# Tuning a minibinder against Immunity protein 50

The target is Immunity protein 50 of a polymorphic toxin system from Cohnella. Its site consists of beta strands and neighbouring loops, with aromatic, polar and charged side chains.

Target sequence: MVIHFASSGAQLGSFKPFEVGDEEVVLTGLWLDNLEPSHRIVLEIEIGWDKPITSDLGELEIMIRKGDPNGEIVEWTQENCFNSTLTKIEVSTGEESSFQNYVLTVKSLGTRARIIGPYLLKGSVLTK

Starting 64-residue minibinder: RKFLFATKRRFQIGGEEQIKYVFYIKVEGKIRRVSLTIPEEEEDLFDEIAEEVLEDLLRKRRRR

The binder's third strand pairs with the backbone of target Q78, N80 and F82, and its helix lies alongside. All structures and outcomes here are computer predictions, and none is a measurement. Each trial mutates the reference, meaning the best design so far.

## Trial 1: I38M + R61K

Binder I38, on the third strand, rests against target F82, while helix residue R61 has no stable contact. Is this variant predicted to be a stronger binder than the start, or a weaker one?

A stronger one, and it becomes the reference. M38 still meets F82, and K61 stays free. Flexible methionine may fit the ring better, though the two mutations cannot be separated.

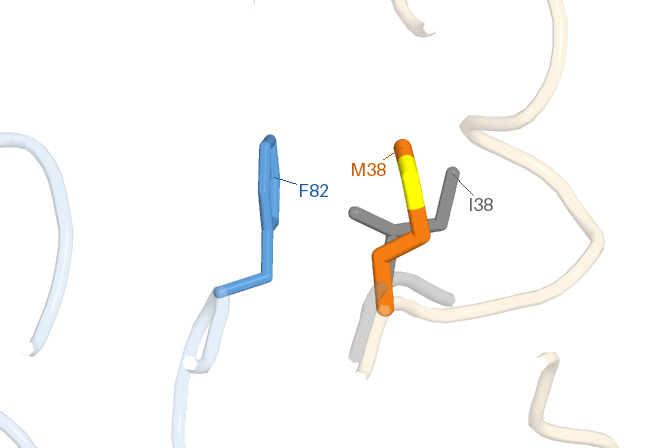
I38M beside target F82, with the old side chain gray, the new one orange and the target blue. Only one of the repeated predictions is pictured each time, with dashes for its possible hydrogen bonds; only those that persist from model to model count as bonds in the text.

## Trial 2: V34A + S35A + L57V

On the third strand, V34 touches target Q78 and S35 hydrogen-bonds to target E79. The binder's helix residue L57 touches target W76. Do these mutations bring stronger predicted binding?

Yes, and they are kept. A35 loses the E79 bond but retains the backbone pairing, A34 only grazes Q78, and V57 meets Q78 with both packing and a backbone hydrogen bond. Smaller side chains may let the helix settle closer.

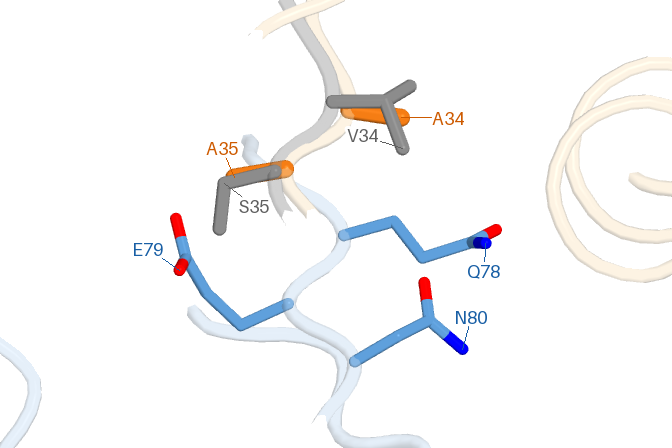
S35A and V34A near target Q78, E79 and N80.

## Trial 3: Q12I + R32Y + E52R

First-strand Q12 has no lasting contact, third-strand R32 lies against target W76, and helix residue E52 brushes target L57. If the reference acquires these mutations, which way is binding expected to move?

Upward, so all three carry forward. Y32 keeps the W76 contact and I12 stays free. R52 touches target L57 and forms a salt bridge with target D56. Replacing a negative charge near that aspartate plausibly helps, as might pairing two aromatics.

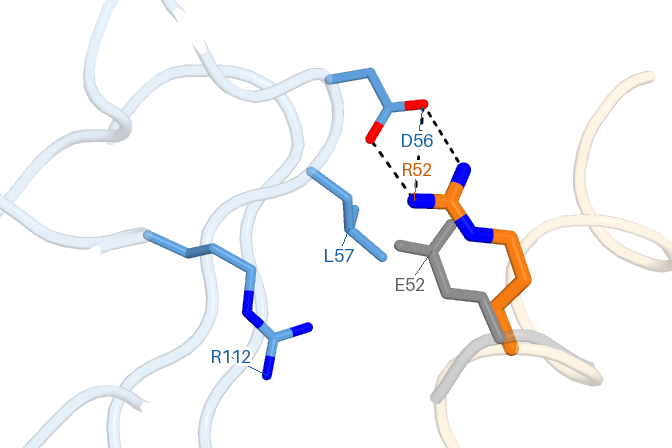
E52R near target D56, L57 and R112.

## Trial 4: I13Y + I49V

First-strand I13 has no stable contact in the reference, and helix residue I49 touches target L57 and F82. Which does the prediction describe, a stronger binder or a weaker one?

A stronger one, the new reference. Y13 spreads across target S84, T85 and L86, while V49 keeps both partners. Binder K20 also engages target E79 and K88, and binder L36 reaches F82. The broader interface may explain the gain.

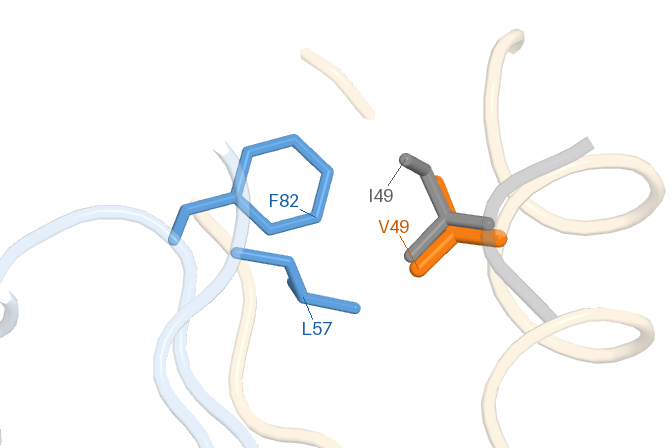
I49V beside target L57 and F82.

## Trial 5: R52H + K60P

On the helix, R52 pairs with target D56. Binder K60 forms salt bridges with target E59 and E61 and also contacts target Q78 and L109. Does the change strengthen modelled binding?

No, it weakens greatly, and the reference stands. The salt bridges from both positions vanish, and P60 holds no contact. Proline probably also distorts the helix.

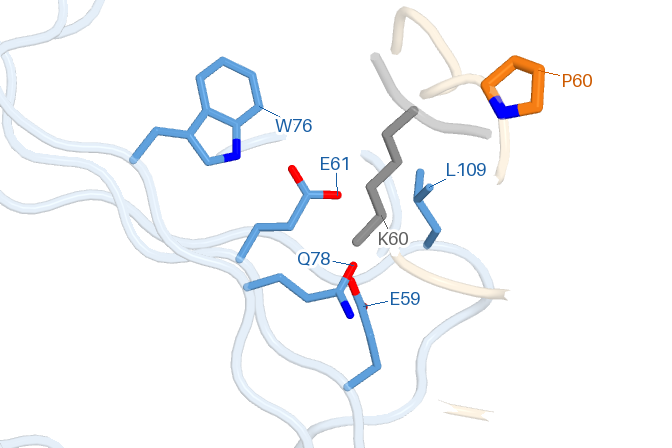
K60P near target E59, E61, W76, Q78 and L109.

## Trial 6: T7D + L54A

Neither first-strand T7 nor helix residue L54 consistently touches the target. With both replaced, where does predicted binding go?

Up, and this variant becomes the reference. Neither new residue engages the target, and binder R52 and V53 each lose an interaction, so the contacts do not explain the gain.

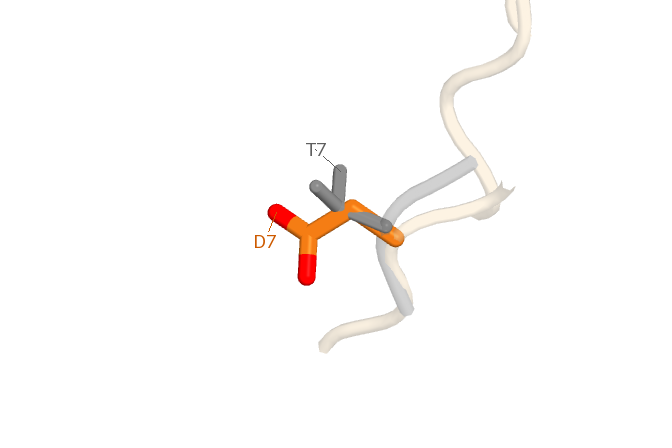
T7D, with no target residue close enough to draw.

## Trial 7: Y13L + V53I

Binder Y13 covers target S84, T85 and L86, and helix residue V53 touches target N80. Should we expect a stronger binder or a weaker one?

Neither; predicted binding is about equal, and the reference stays. L13 keeps only T85, while I53 adds target L57 and binder T37 hydrogen-bonds to T85. Gains and losses may cancel.

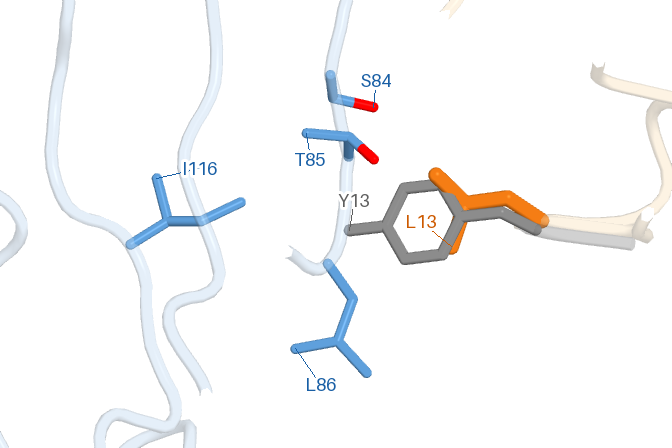
Y13L near target S84, T85, L86 and I116.

## Trial 8: L36I + K60Y

Third-strand L36 sits against target N80 and F82, and binder K60 bridges target E59 and E61. Does this pair improve computed binding?

No, it falls sharply, and the pair is dropped. I36 only skims its partners, and Y60 retains just target L109. Lost charge pairing and looser packing by the beta-branched isoleucine could both contribute.

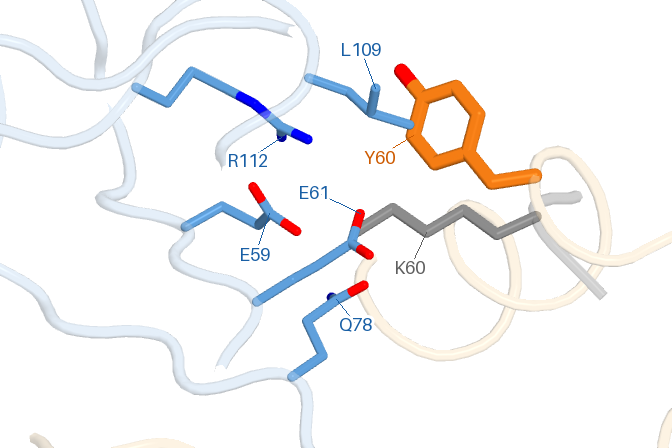
K60Y near target E59, E61, Q78, L109 and R112.

## Trial 9: R10A + R63N

First-strand R10 and R63, in the binder's tail, have no stable target partners. If both go, which way does predicted binding move?

It stays about flat, leaving the reference unchanged. A10 and N63 also lack partners, suggesting that these charges matter little to the interface.

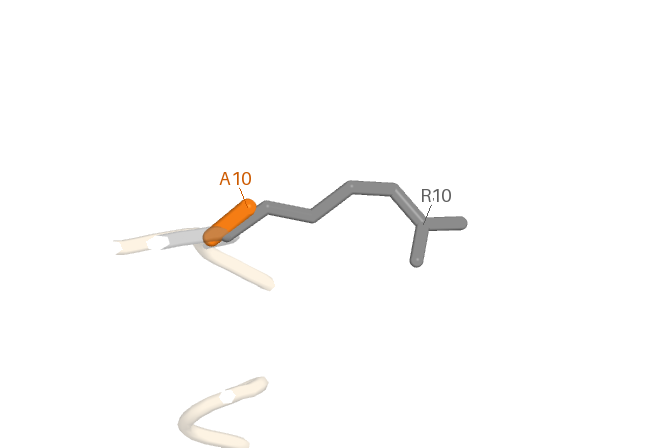
R10A, with no target residue near enough to show.

## Trial 10: E28R + E42D

In the binder's loops, E28 is free of the target and E42 leans on target F82. Is the modelled variant a stronger binder or a weaker one?

Neither, and it is not adopted. R28 stays free and D42 still reaches F82, so the shorter acid seems sufficient.

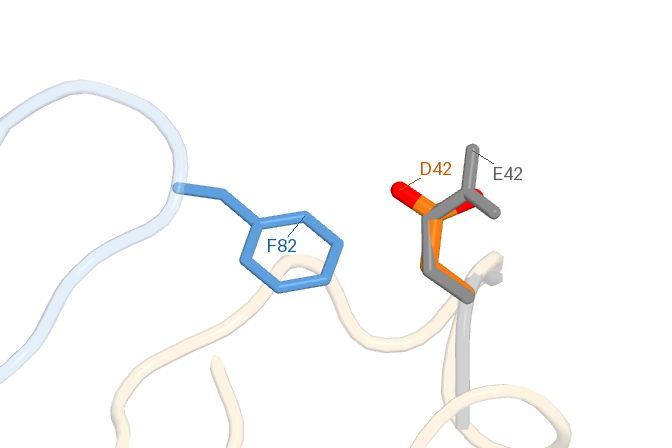
E42D beside target F82.

## Trial 11: Y13L + R52I

Binder Y13 spans target S84 to L86, and binder R52 pairs with target D56. Does replacing them raise predicted binding?

No, it roughly matches the reference, which stays. L13 touches S84 and T85, binder T37 gains a hydrogen bond to T85, and I52 loses the salt bridge. That bridge looks dispensable, which points toward K60P as the main problem in trial 5.

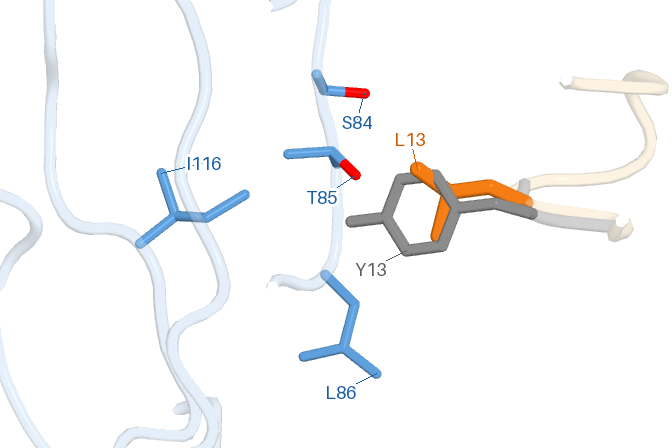
Y13L alongside target S84, T85, L86 and I116.

## Trial 12: L36N + K60R

Binder L36 contacts target N80 and F82, while binder K60 reaches target E59, E61, Q78 and L109. Given these mutations, where is binding expected to head?

Downward, so they are discarded. N36 keeps its neighbours. R60 keeps the salt bridges but leaves L109, and binder D56 loses its bridge to target R112. A polar amide may suit F82 poorly, or arginine may fit less neatly than lysine.

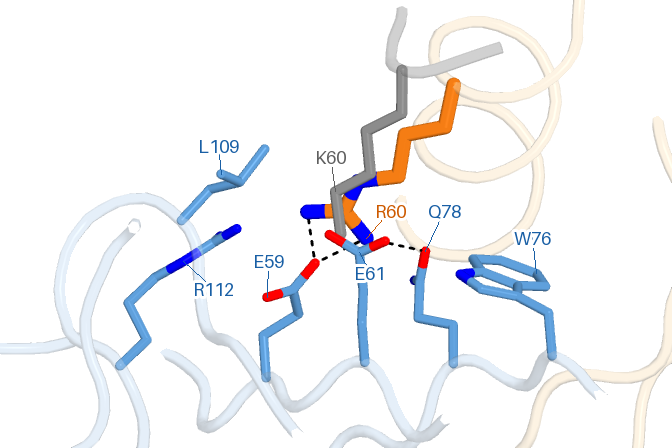
K60R near target E59, E61, L109 and R112.

## Trial 13: K20E + L45I

Second-strand K20 pairs with target E79 and hydrogen-bonds to the backbone of target K88. Helix residue L45 touches target F82. Is the predicted result stronger binding or weaker?

Weaker, and the reference holds. I45 still meets F82, but E20 loses both interactions and puts a negative charge beside E79. Repulsion is a likely cause.

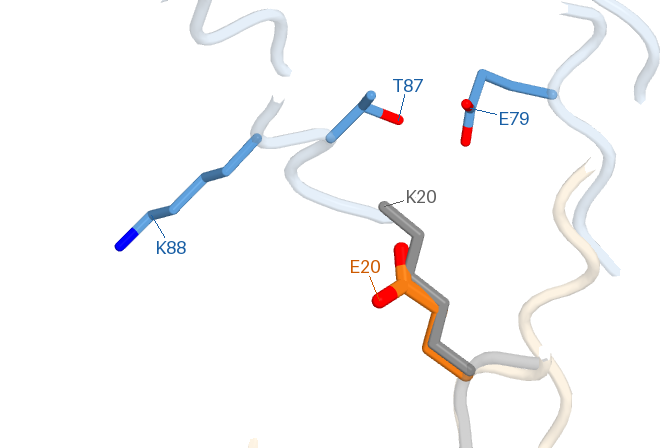
K20E near target E79, T87 and K88.

## Trial 14: R9E + F11Y + Y13L

Along the binder's first strand, R9 is free, F11 grazes target T85, and Y13 covers target S84 to L86. Do these mutations tighten modelled binding?

No, it weakens, and they are set aside. Y11 hydrogen-bonds to T85 and L13 touches it, but binder K20 loses target E79 and K88. Since Y13L is tolerated in trials 7 and 11, the other mutations may be responsible, perhaps with E9 drawing K20 away.

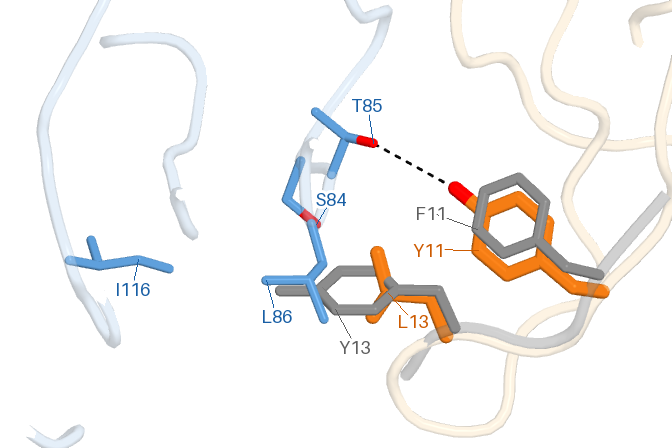
Y13L and F11Y near target S84, T85, L86 and I116.

## Trial 15: A35G + M38W

Binder A35 pairs with the backbone of target Q78 and N80, and binder M38 rests on target F82. If the reference takes both mutations, how does predicted binding shift?

Steeply downward, so neither is kept. G35 still pairs and W38 still meets F82, but binder L45 loses that ring. Bulky tryptophan may crowd it out, and glycine may loosen the strand.

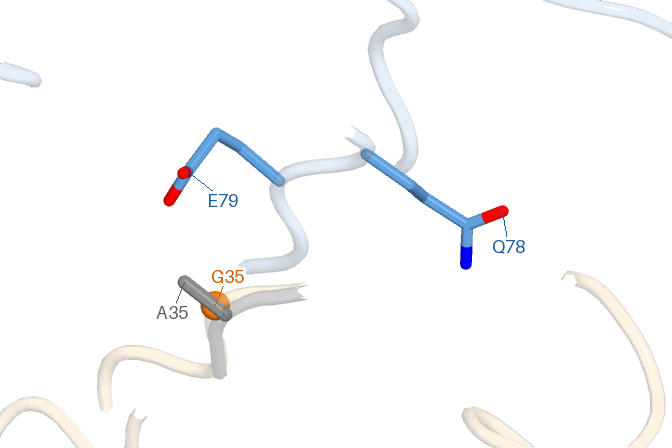
A35G beside target Q78 and E79.

## Trial 16: R33K + V53N + K60R

Third-strand R33 bonds with target T77, Q78 and E79. Binder V53 touches target N80, and binder K60 bridges target E59 and E61. Is this variant computed to bind more strongly or more weakly?

Far more weakly, and the reference remains. K33 keeps only a backbone bond to T77, and R60 again leaves target L109. N53 adds hydrogen bonds to Q78 and N80, which apparently cannot offset the lost strand interactions and nonpolar surface.

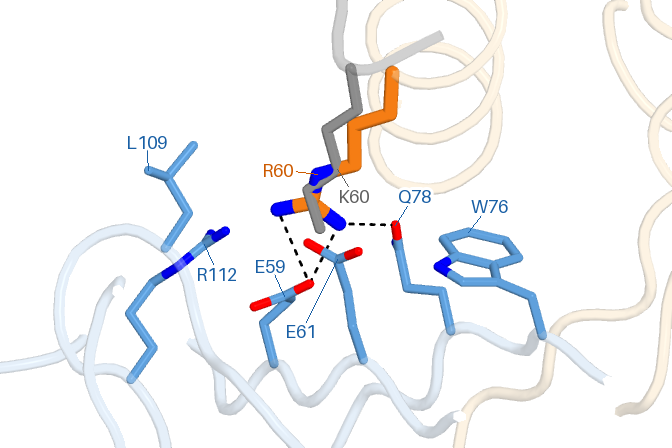
K60R among target E59, E61, Q78 and L109.

## Trial 17: M38Q + E42Q + L45I

Binder M38, E42 and L45 gather around target F82. Does changing them together bring stronger predicted binding?

No, it drops greatly, and the variant is dropped too. Q38 still touches F82, but Q42 lets go and I45 scarcely reaches it. The ring probably loses much of its hydrophobic shelter.

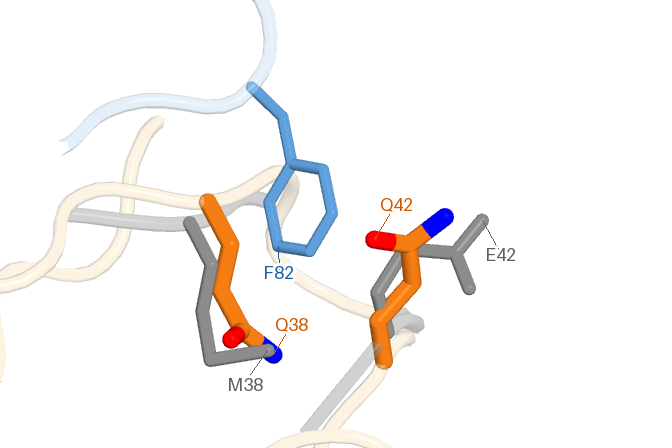
M38Q and E42Q around target F82.

## The resulting design

The best design comes from trial 6, carries the mutations of trials 1 to 4 as well, and is predicted to bind far better than the start.

Its sequence: RKFLFADKRRFIYGGEEQIKYVFYIKVEGKIYRAALTMPEEEEDLFDEVAERVAEDVLRKKRRR

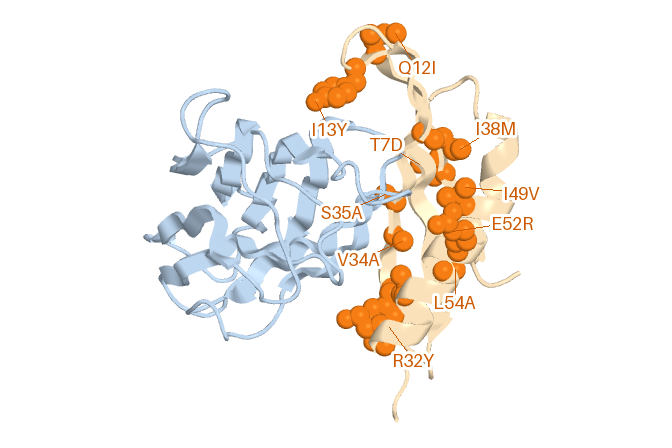
The final complex, with the target pale blue, the binder pale orange and the changed side chains as orange spheres.

## What this target wants

The predictions favor a binder strand that pairs with target Q78, N80 and F82 through R33, A35 and T37. Around target F82 they favor moderately sized nonpolar side chains: binder L36, M38, P39, L45 and V49. Binder Y32 and V57 cover target W76, while tyrosine or leucine at position 13 meets target T85.

They also favor positive charge facing the target's glutamates, with binder K20 and R33 at target E79, and binder K60 at target E59 and E61. The bridge from binder R52 appears optional.

The cautions come from combined mutations, so individual blame is uncertain. The predictions disfavor replacing binder K60 or R33, an acid at position 20, glycine in the pairing strand, and oversized or polar replacements in the nonpolar cluster around target F82.